# Mutating a nanobody against a Priestia RelE/ParE family toxin

The surface this nanobody covers combines helical side chains, many of them aliphatic or aromatic, with a strand near the target's N-terminus that carries an exposed glutamate. The target is a type II toxin-antitoxin system RelE/ParE family toxin from Priestia, possibly a single domain of it.

Target sequence: MLEILYYADSRGCQPVLDWVKEMKKYEPAVWRKFYQLQIMLMENGQLIQQGKIKRDDIKKLKGTDDIWQLRVKDDRVLCFYYANEAIVFTNHFRKKQNSTPQSEIDRAENRKEEYEAKKSLNPTQSNS

Starting nanobody: EVQLVESGGGLVQAGGSLRLSCVASGIPQLSPVLAWYRQPPGNERDWVATIYNDRTSYADSVKGRFTVSRDNAKNTLYLQMNSLEPEDTATYYCWDQLELIWGQGTLVTVSS

Folding the sequences together gives this model.
């Protein structure tokens, strides 16, 4: 089972989690779809990563540092696989065009690099 | 309104055991996905364990020592903590992934 994690900046702000809370309050259909996608990733995320399960609403973005995109109604959520044990959600945006904006890809890649750098410095809480 | 209330924290000697409880109110049944997190003094909140229905997952630092479980009849999430170490000292929080809410936390102090 893969774990679901939300990127947090240095101040502890979690933009995807904050967006989910807004969707739960104001757009419950979006929130419910995203919750269902989280369950799908927890159960089948490794098989999706390997290409053994294909879905129209989950795809790997070509030409990126292994950034993945979820389609959640008119919204998009970017994420990456971490250590084959977790999915980390990095950013979200509302679709305005057919292609993913490069600025959102860049944001996801920067947050992935930041996340991985932090984990290499503190790989576990039990480093005693 | 859904609320989560942790209990069972306290002072325990190294090698000891505690069972934490997280009682959910304001819902007819527990959410499918629940987790335990902990925040050591002066540190960030860190993932401990997740339960999805009958499936469980654990951070490497607690595998084999901690067991997460649920009692749907009591709307309660449990964390059984065995072989406690001073490094397990933290405030423990329960997290409801469906409702997107935290509990208030319960302090566990493990003395050597």

All structures here are computed, and the outcomes are predictions made from their interfaces, not measurements. Numbering runs sequentially along each chain rather than following an antibody scheme. Each variant is built on and compared with the current lead, the best design so far.

## L100N

L100, in the nanobody's CDR3, rests against the target's helical residues V20, K21 and K24. With asparagine here, the variant scores far below the starting design. No reliable binding pose emerges. Valine and the hydrocarbon stems of two lysines make a greasy surface, which probably suits leucine better than a polar amide.

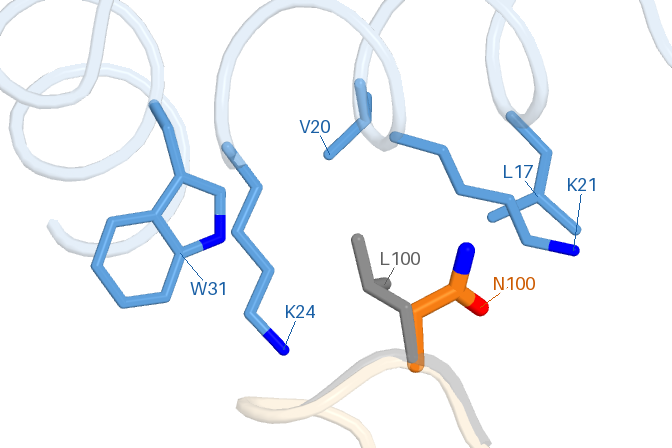
L100N laid onto the earlier pose near L17, V20, K21, K24 and W31, with the old side chain gray, the new one orange and target residues blue. Dashes in these pictures mark polar contacts in a single prediction; the text follows the consensus of the predictions, so the two can differ.

## V33T

V33 in CDR1 leans on the target's M42. Threonine, similar in shape but bearing a hydroxyl, leaves the modelled interaction about as strong as before, and the lead stays.

T33 keeps the M42 contact and hydrogen-bonds to target Y35, while nanobody Q97 gains a bond to target Y6. However, hydrogen bonds from nanobody Y52 to target E43 and from E99 to target K24 disappear, so gains and losses may cancel.

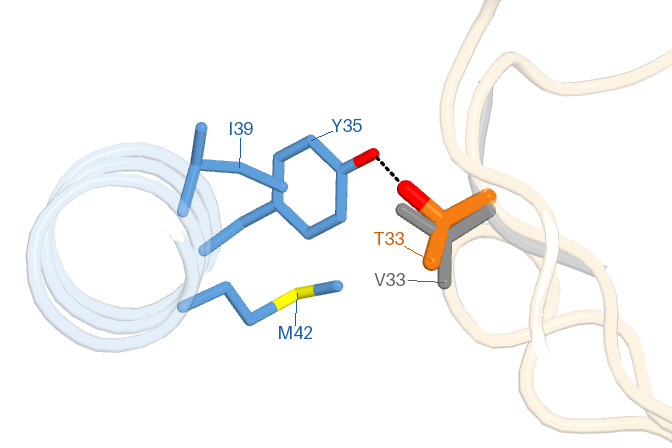
V33T beside target Y35, I39 and M42.

## P32W and T56M

P32 in CDR1 grazes the target's Y35, and T56 in CDR2 just reaches its M1. Enlarging both makes the modelled interaction much weaker. The complex cannot be placed with confidence. A light contact need not mean there is room to fill, though either mutation could be responsible.

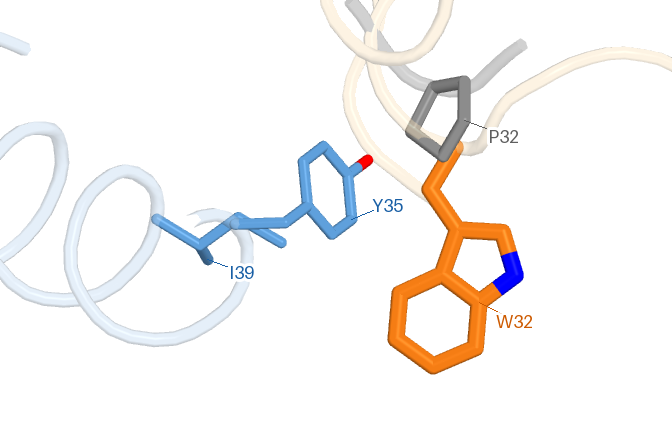
P32W near target Y35 and I39.

## L98D

CDR3's L98 lies against the target's aromatic W31 and Y35. The aspartate variant scores far below the current lead and yields no dependable pose. A short carboxylate likely pays heavily for shedding water beside these rings while offering them little nonpolar surface.

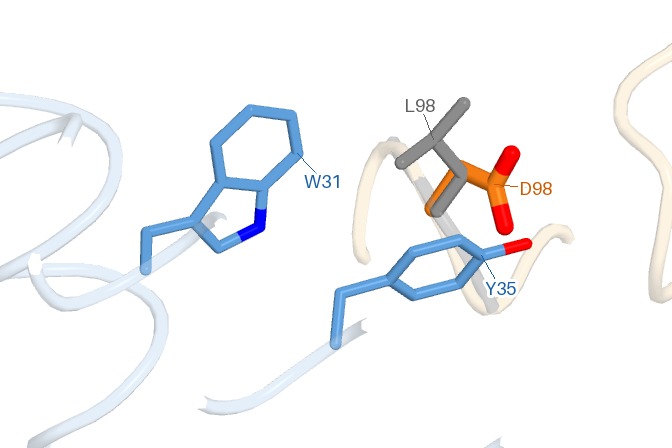
L98D laid onto the earlier pose, next to target W31 and Y35.

## T50R

T50 in CDR2 hydrogen-bonds to E3 on the target's strand. Arginine puts a positive charge opposite that glutamate, and the modelled interaction gets weaker.

R50 does form a salt bridge with E3, but other contacts vanish: nanobody D46 with target Q125, W95 with L17, and L98 with W31. Accommodating the long side chain seems to shift the nanobody, costing more than the charge pair returns.

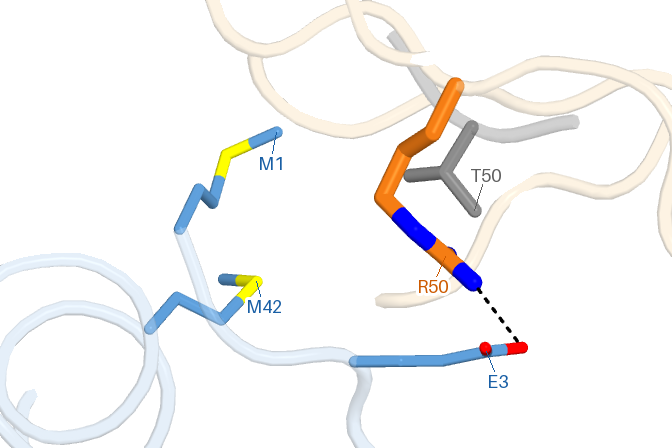
T50R among target M1, E3 and M42.

## S57Y

S57, also in CDR2, makes its own hydrogen bond to target E3. With tyrosine, the design scores below the current lead, and its pose is uncertain. Tyrosine retains a hydroxyl but holds it much farther from the backbone, so it may be unable to reproduce serine's close approach.

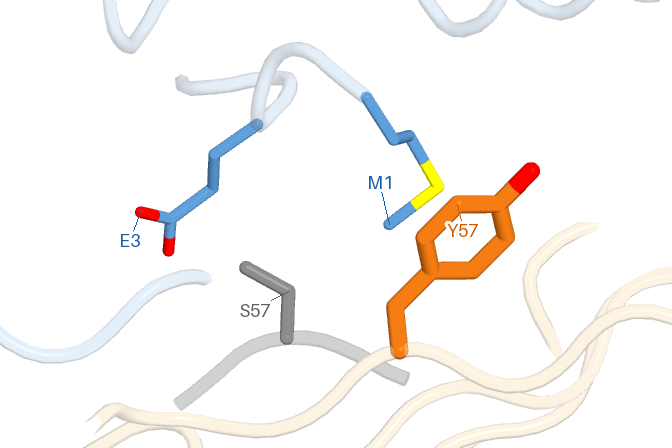
S57Y near target M1 and E3.

## P32V

This variant changes P32 alone, the proline that brushes target Y35. It scores above the starting design and becomes the current lead.

V32 touches Y35 just as lightly, and the gains appear in CDR3. Q97 adds a hydrogen bond to target Y6 and settles against Y35, while L98 gains a backbone hydrogen bond to target W31. The benefit is plausibly indirect, through how the loops sit.

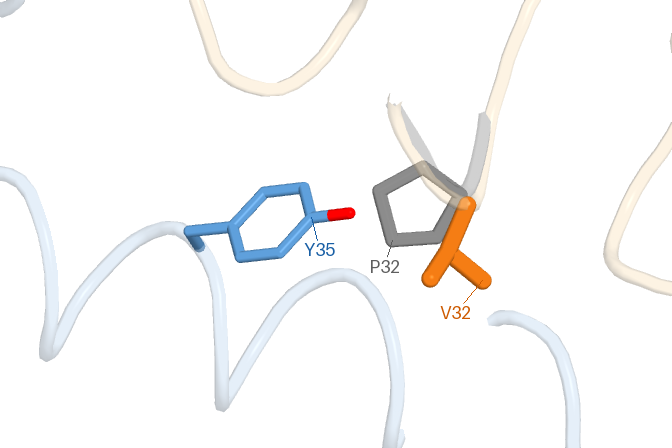
P32V beside target Y35.

## V32L

The lead's V32 has only that glancing contact with target Y35. Lengthening it to leucine gives essentially the same score, so valine stays. L32 skims target I39 as well as Y35, apparently too lightly to matter.

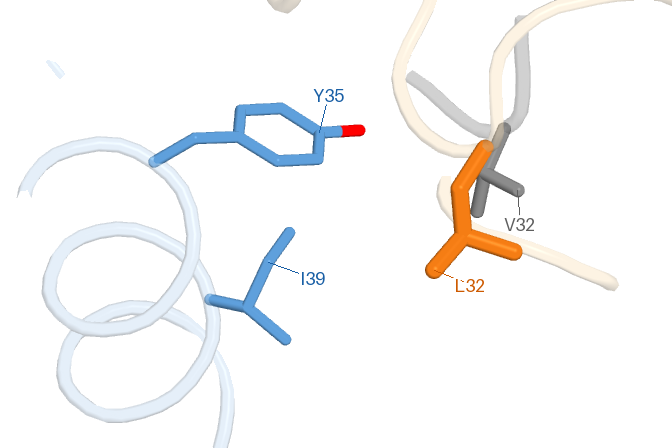
V32L near target Y35 and I39.

## Q97L and L98K

In CDR3, Q97 hydrogen-bonds to target Y6 and Q38 and lies against Y35. L98 contacts W31 and Y35, with a backbone hydrogen bond to W31. When they become leucine and lysine, the modelled interaction gets stronger, and both mutations join V32 in the current lead.

L97 gives up the hydrogen bonds but stays against Y35, while K98 preserves leucine's contacts. Unlike aspartate, lysine has a long hydrocarbon stem that can cover aromatic rings, and its positive charge is compatible with their faces. Nonpolar contact may be worth more here than glutamine's bonds, but neither mutation can be credited alone.

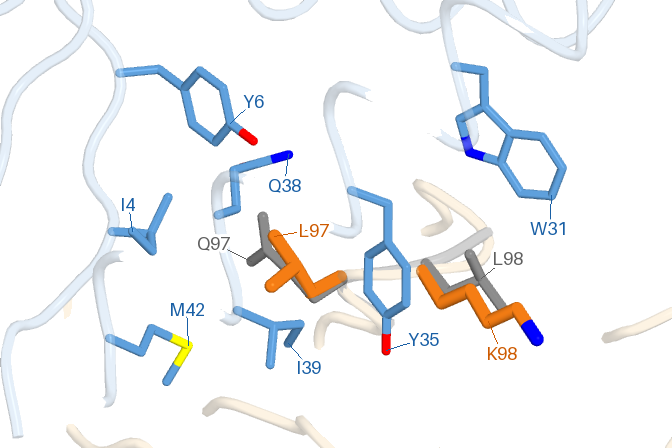
Q97L and L98K with target I4, Y6, W31, Y35, Q38, I39 and M42.

## K98P and E99D

K98 sits against target W31 and Y35, and neighboring E99 holds target K24 through a salt bridge and a backbone hydrogen bond. The proline and aspartate pair scores far below the current lead.

D99 retains both links to K24. P98 still meets Y35 but loses W31, and its backbone bonds to K24 instead. Losing the tryptophan may hurt, as may drawing the loop toward K24 with a shorter acid.

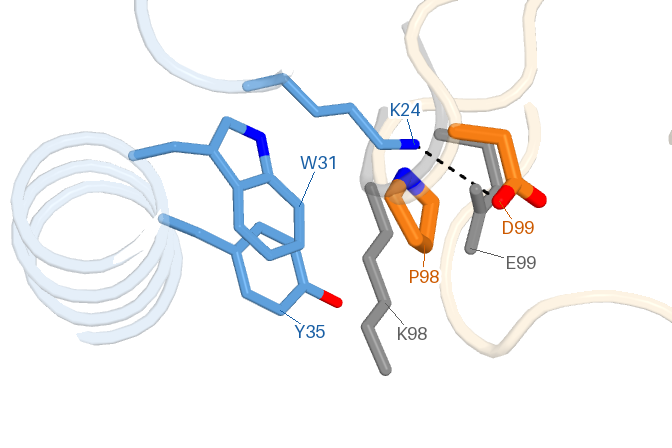
K98P and E99D near target K24, W31 and Y35.

## V33L

Nanobody V33 contacts target M42. Swapping it for the larger leucine weakens the modelled interaction sharply.

L33 still meets M42, and the only contact lost is E99's backbone hydrogen bond to target K24. That hardly explains the drop, since V33T lost the same bond without penalty. Threonine's tolerance suggests that this position prefers a compact, beta-branched shape.

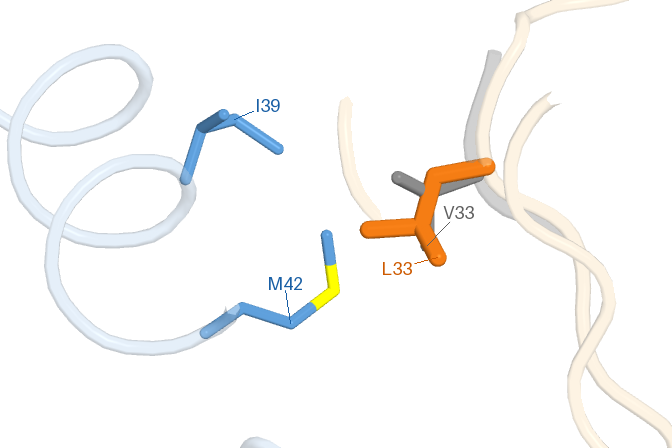
V33L beside target I39 and M42.

## K98L and E99D

Here K98, on target W31 and Y35, returns to leucine, while E99, the partner of target K24, again shortens to aspartate. The result is a score far below the current lead's.

L98 touches both rings, but its backbone hydrogen bond moves from W31 to K24. D99 keeps its links to K24. Both E99D variants show this switch, which suggests that the shorter acid repositions CDR3, although E99D is never tested alone.

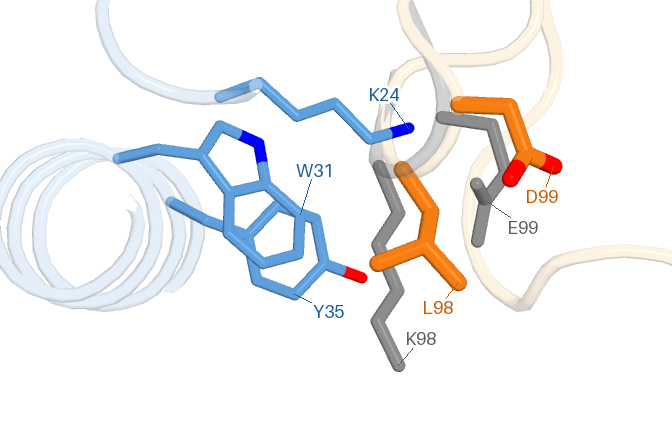
K98L and E99D near target K24, W31 and Y35.

## V32I and R55S

V32 sits at the fringe of target Y35, and CDR2's R55 rests on target M1. Isoleucine and serine together score level with the current lead, and neither is kept. Both contacts persist, hinting that arginine's length and charge matter little beside M1.

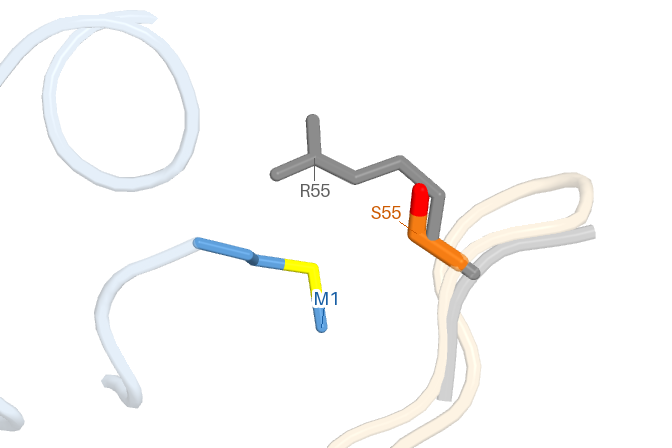
R55S next to target M1.

## R55A and W95T

R55 contacts target M1, while W95 in CDR3 lies against L17 on a target helix. Trimming them to alanine and threonine makes the modelled interaction far weaker. No trustworthy pose results. Since a small residue at 55 was tolerated in the preceding variant, losing the large tryptophan ring is the likelier cause, though it is not isolated.

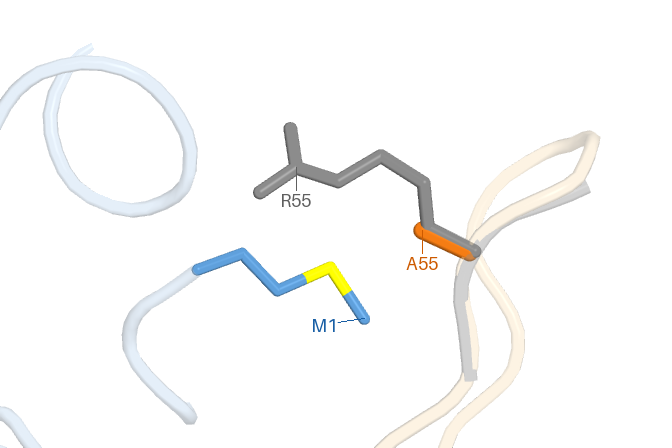
R55A laid onto the earlier pose, near target M1.

## V32P

V32, still only brushing target Y35, now reverts to the original proline. This variant scores above the current lead and replaces it.

P32 makes the same faint contact, so contacts do not explain the gain. Valine was favored alongside Q97 and L98, whereas proline is favored alongside L97 and K98. Valine's earlier advantage may have depended on Q97's bonding, which shows why a mutation deserves retesting when other interface residues change.

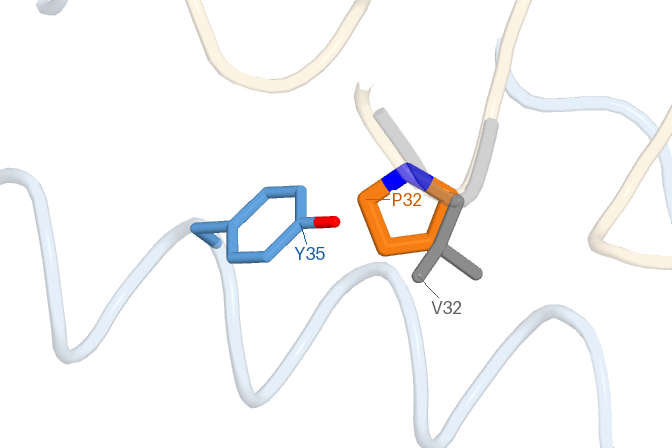
V32P beside target Y35.

## T50K and Y52S

In the current lead, T50 touches target M1 and hydrogen-bonds to E3. Y52, also in CDR2, spreads across M1 and M42 and hydrogen-bonds to E43. With lysine and serine in their places, the modelled interaction gets much weaker.

K50 leaves E3, contacting M1 and M42 and bonding to the backbone of target L2. S52 keeps M1 and the E43 bond but loses M42. The lost E3 bond and the missing aromatic ring could both contribute.

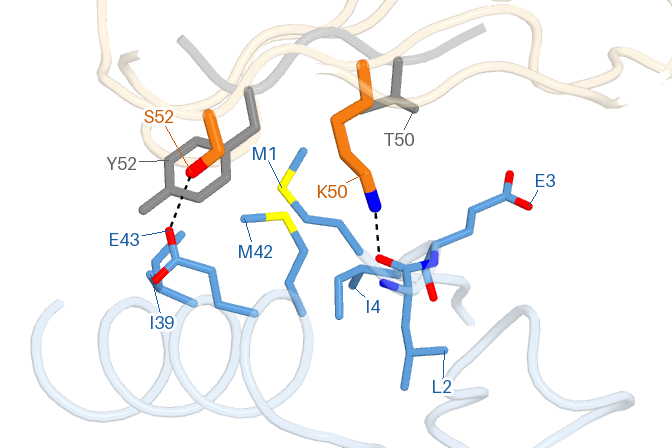
T50K and Y52S with target M1, L2, E3, I4, I39, M42 and E43.

## The best design

The lead after V32P is the best overall. It differs from the start only by Q97L and L98K, scores far above it, and has a confidently predicted interface.

Final nanobody: EVQLVESGGGLVQAGGSLRLSCVASGIPQLSPVLAWYRQPPGNERDWVATIYNDRTSYADSVKGRFTVSRDNAKNTLYLQMNSLEPEDTATYYCWDLKELIWGQGTLVTVSS

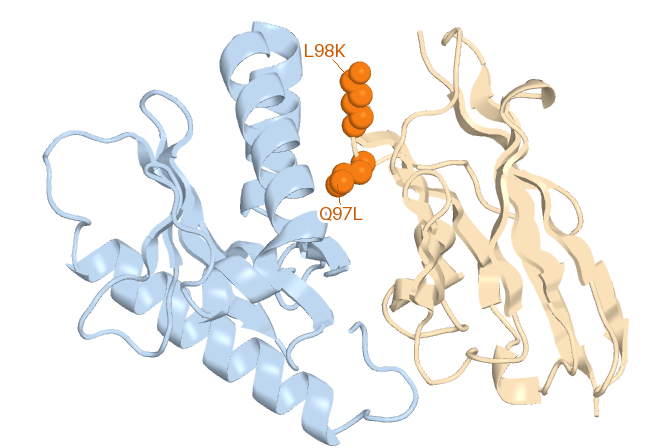
The whole final complex, with the target pale blue, the nanobody pale orange and the side chains that differ from the start as orange spheres.

## What this target wants

The predictions favor a CDR3 that lays nonpolar surface on the target's helices: W95 on L17, L100 on V20 and K21, L97 on Y35, and the long K98 across W31 and Y35. Full-length E99 appears to be the better partner for target K24.

In CDR2, they favor small hydroxyl residues at 50 and 57 for target E3, with aromatic Y52 covering M1 and M42 and bonding to E43. Position 55 appears more permissive. CDR1 does best with a compact, beta-branched residue at 33 against M42 and, given this CDR3, proline at 32.

The framework adds contacts that no variant probes, including E44's salt bridge with target K118, W47 against E3 and N127, and a like-charge approach between D60 and target E85.

The predictions argue against short polar or acidic side chains at 98 and 100, added bulk at 33 and 57, and long basic residues at 50. On this surface, a new salt bridge or hydrogen bond does not by itself improve predicted binding, and the fit of the whole loop seems to count for more.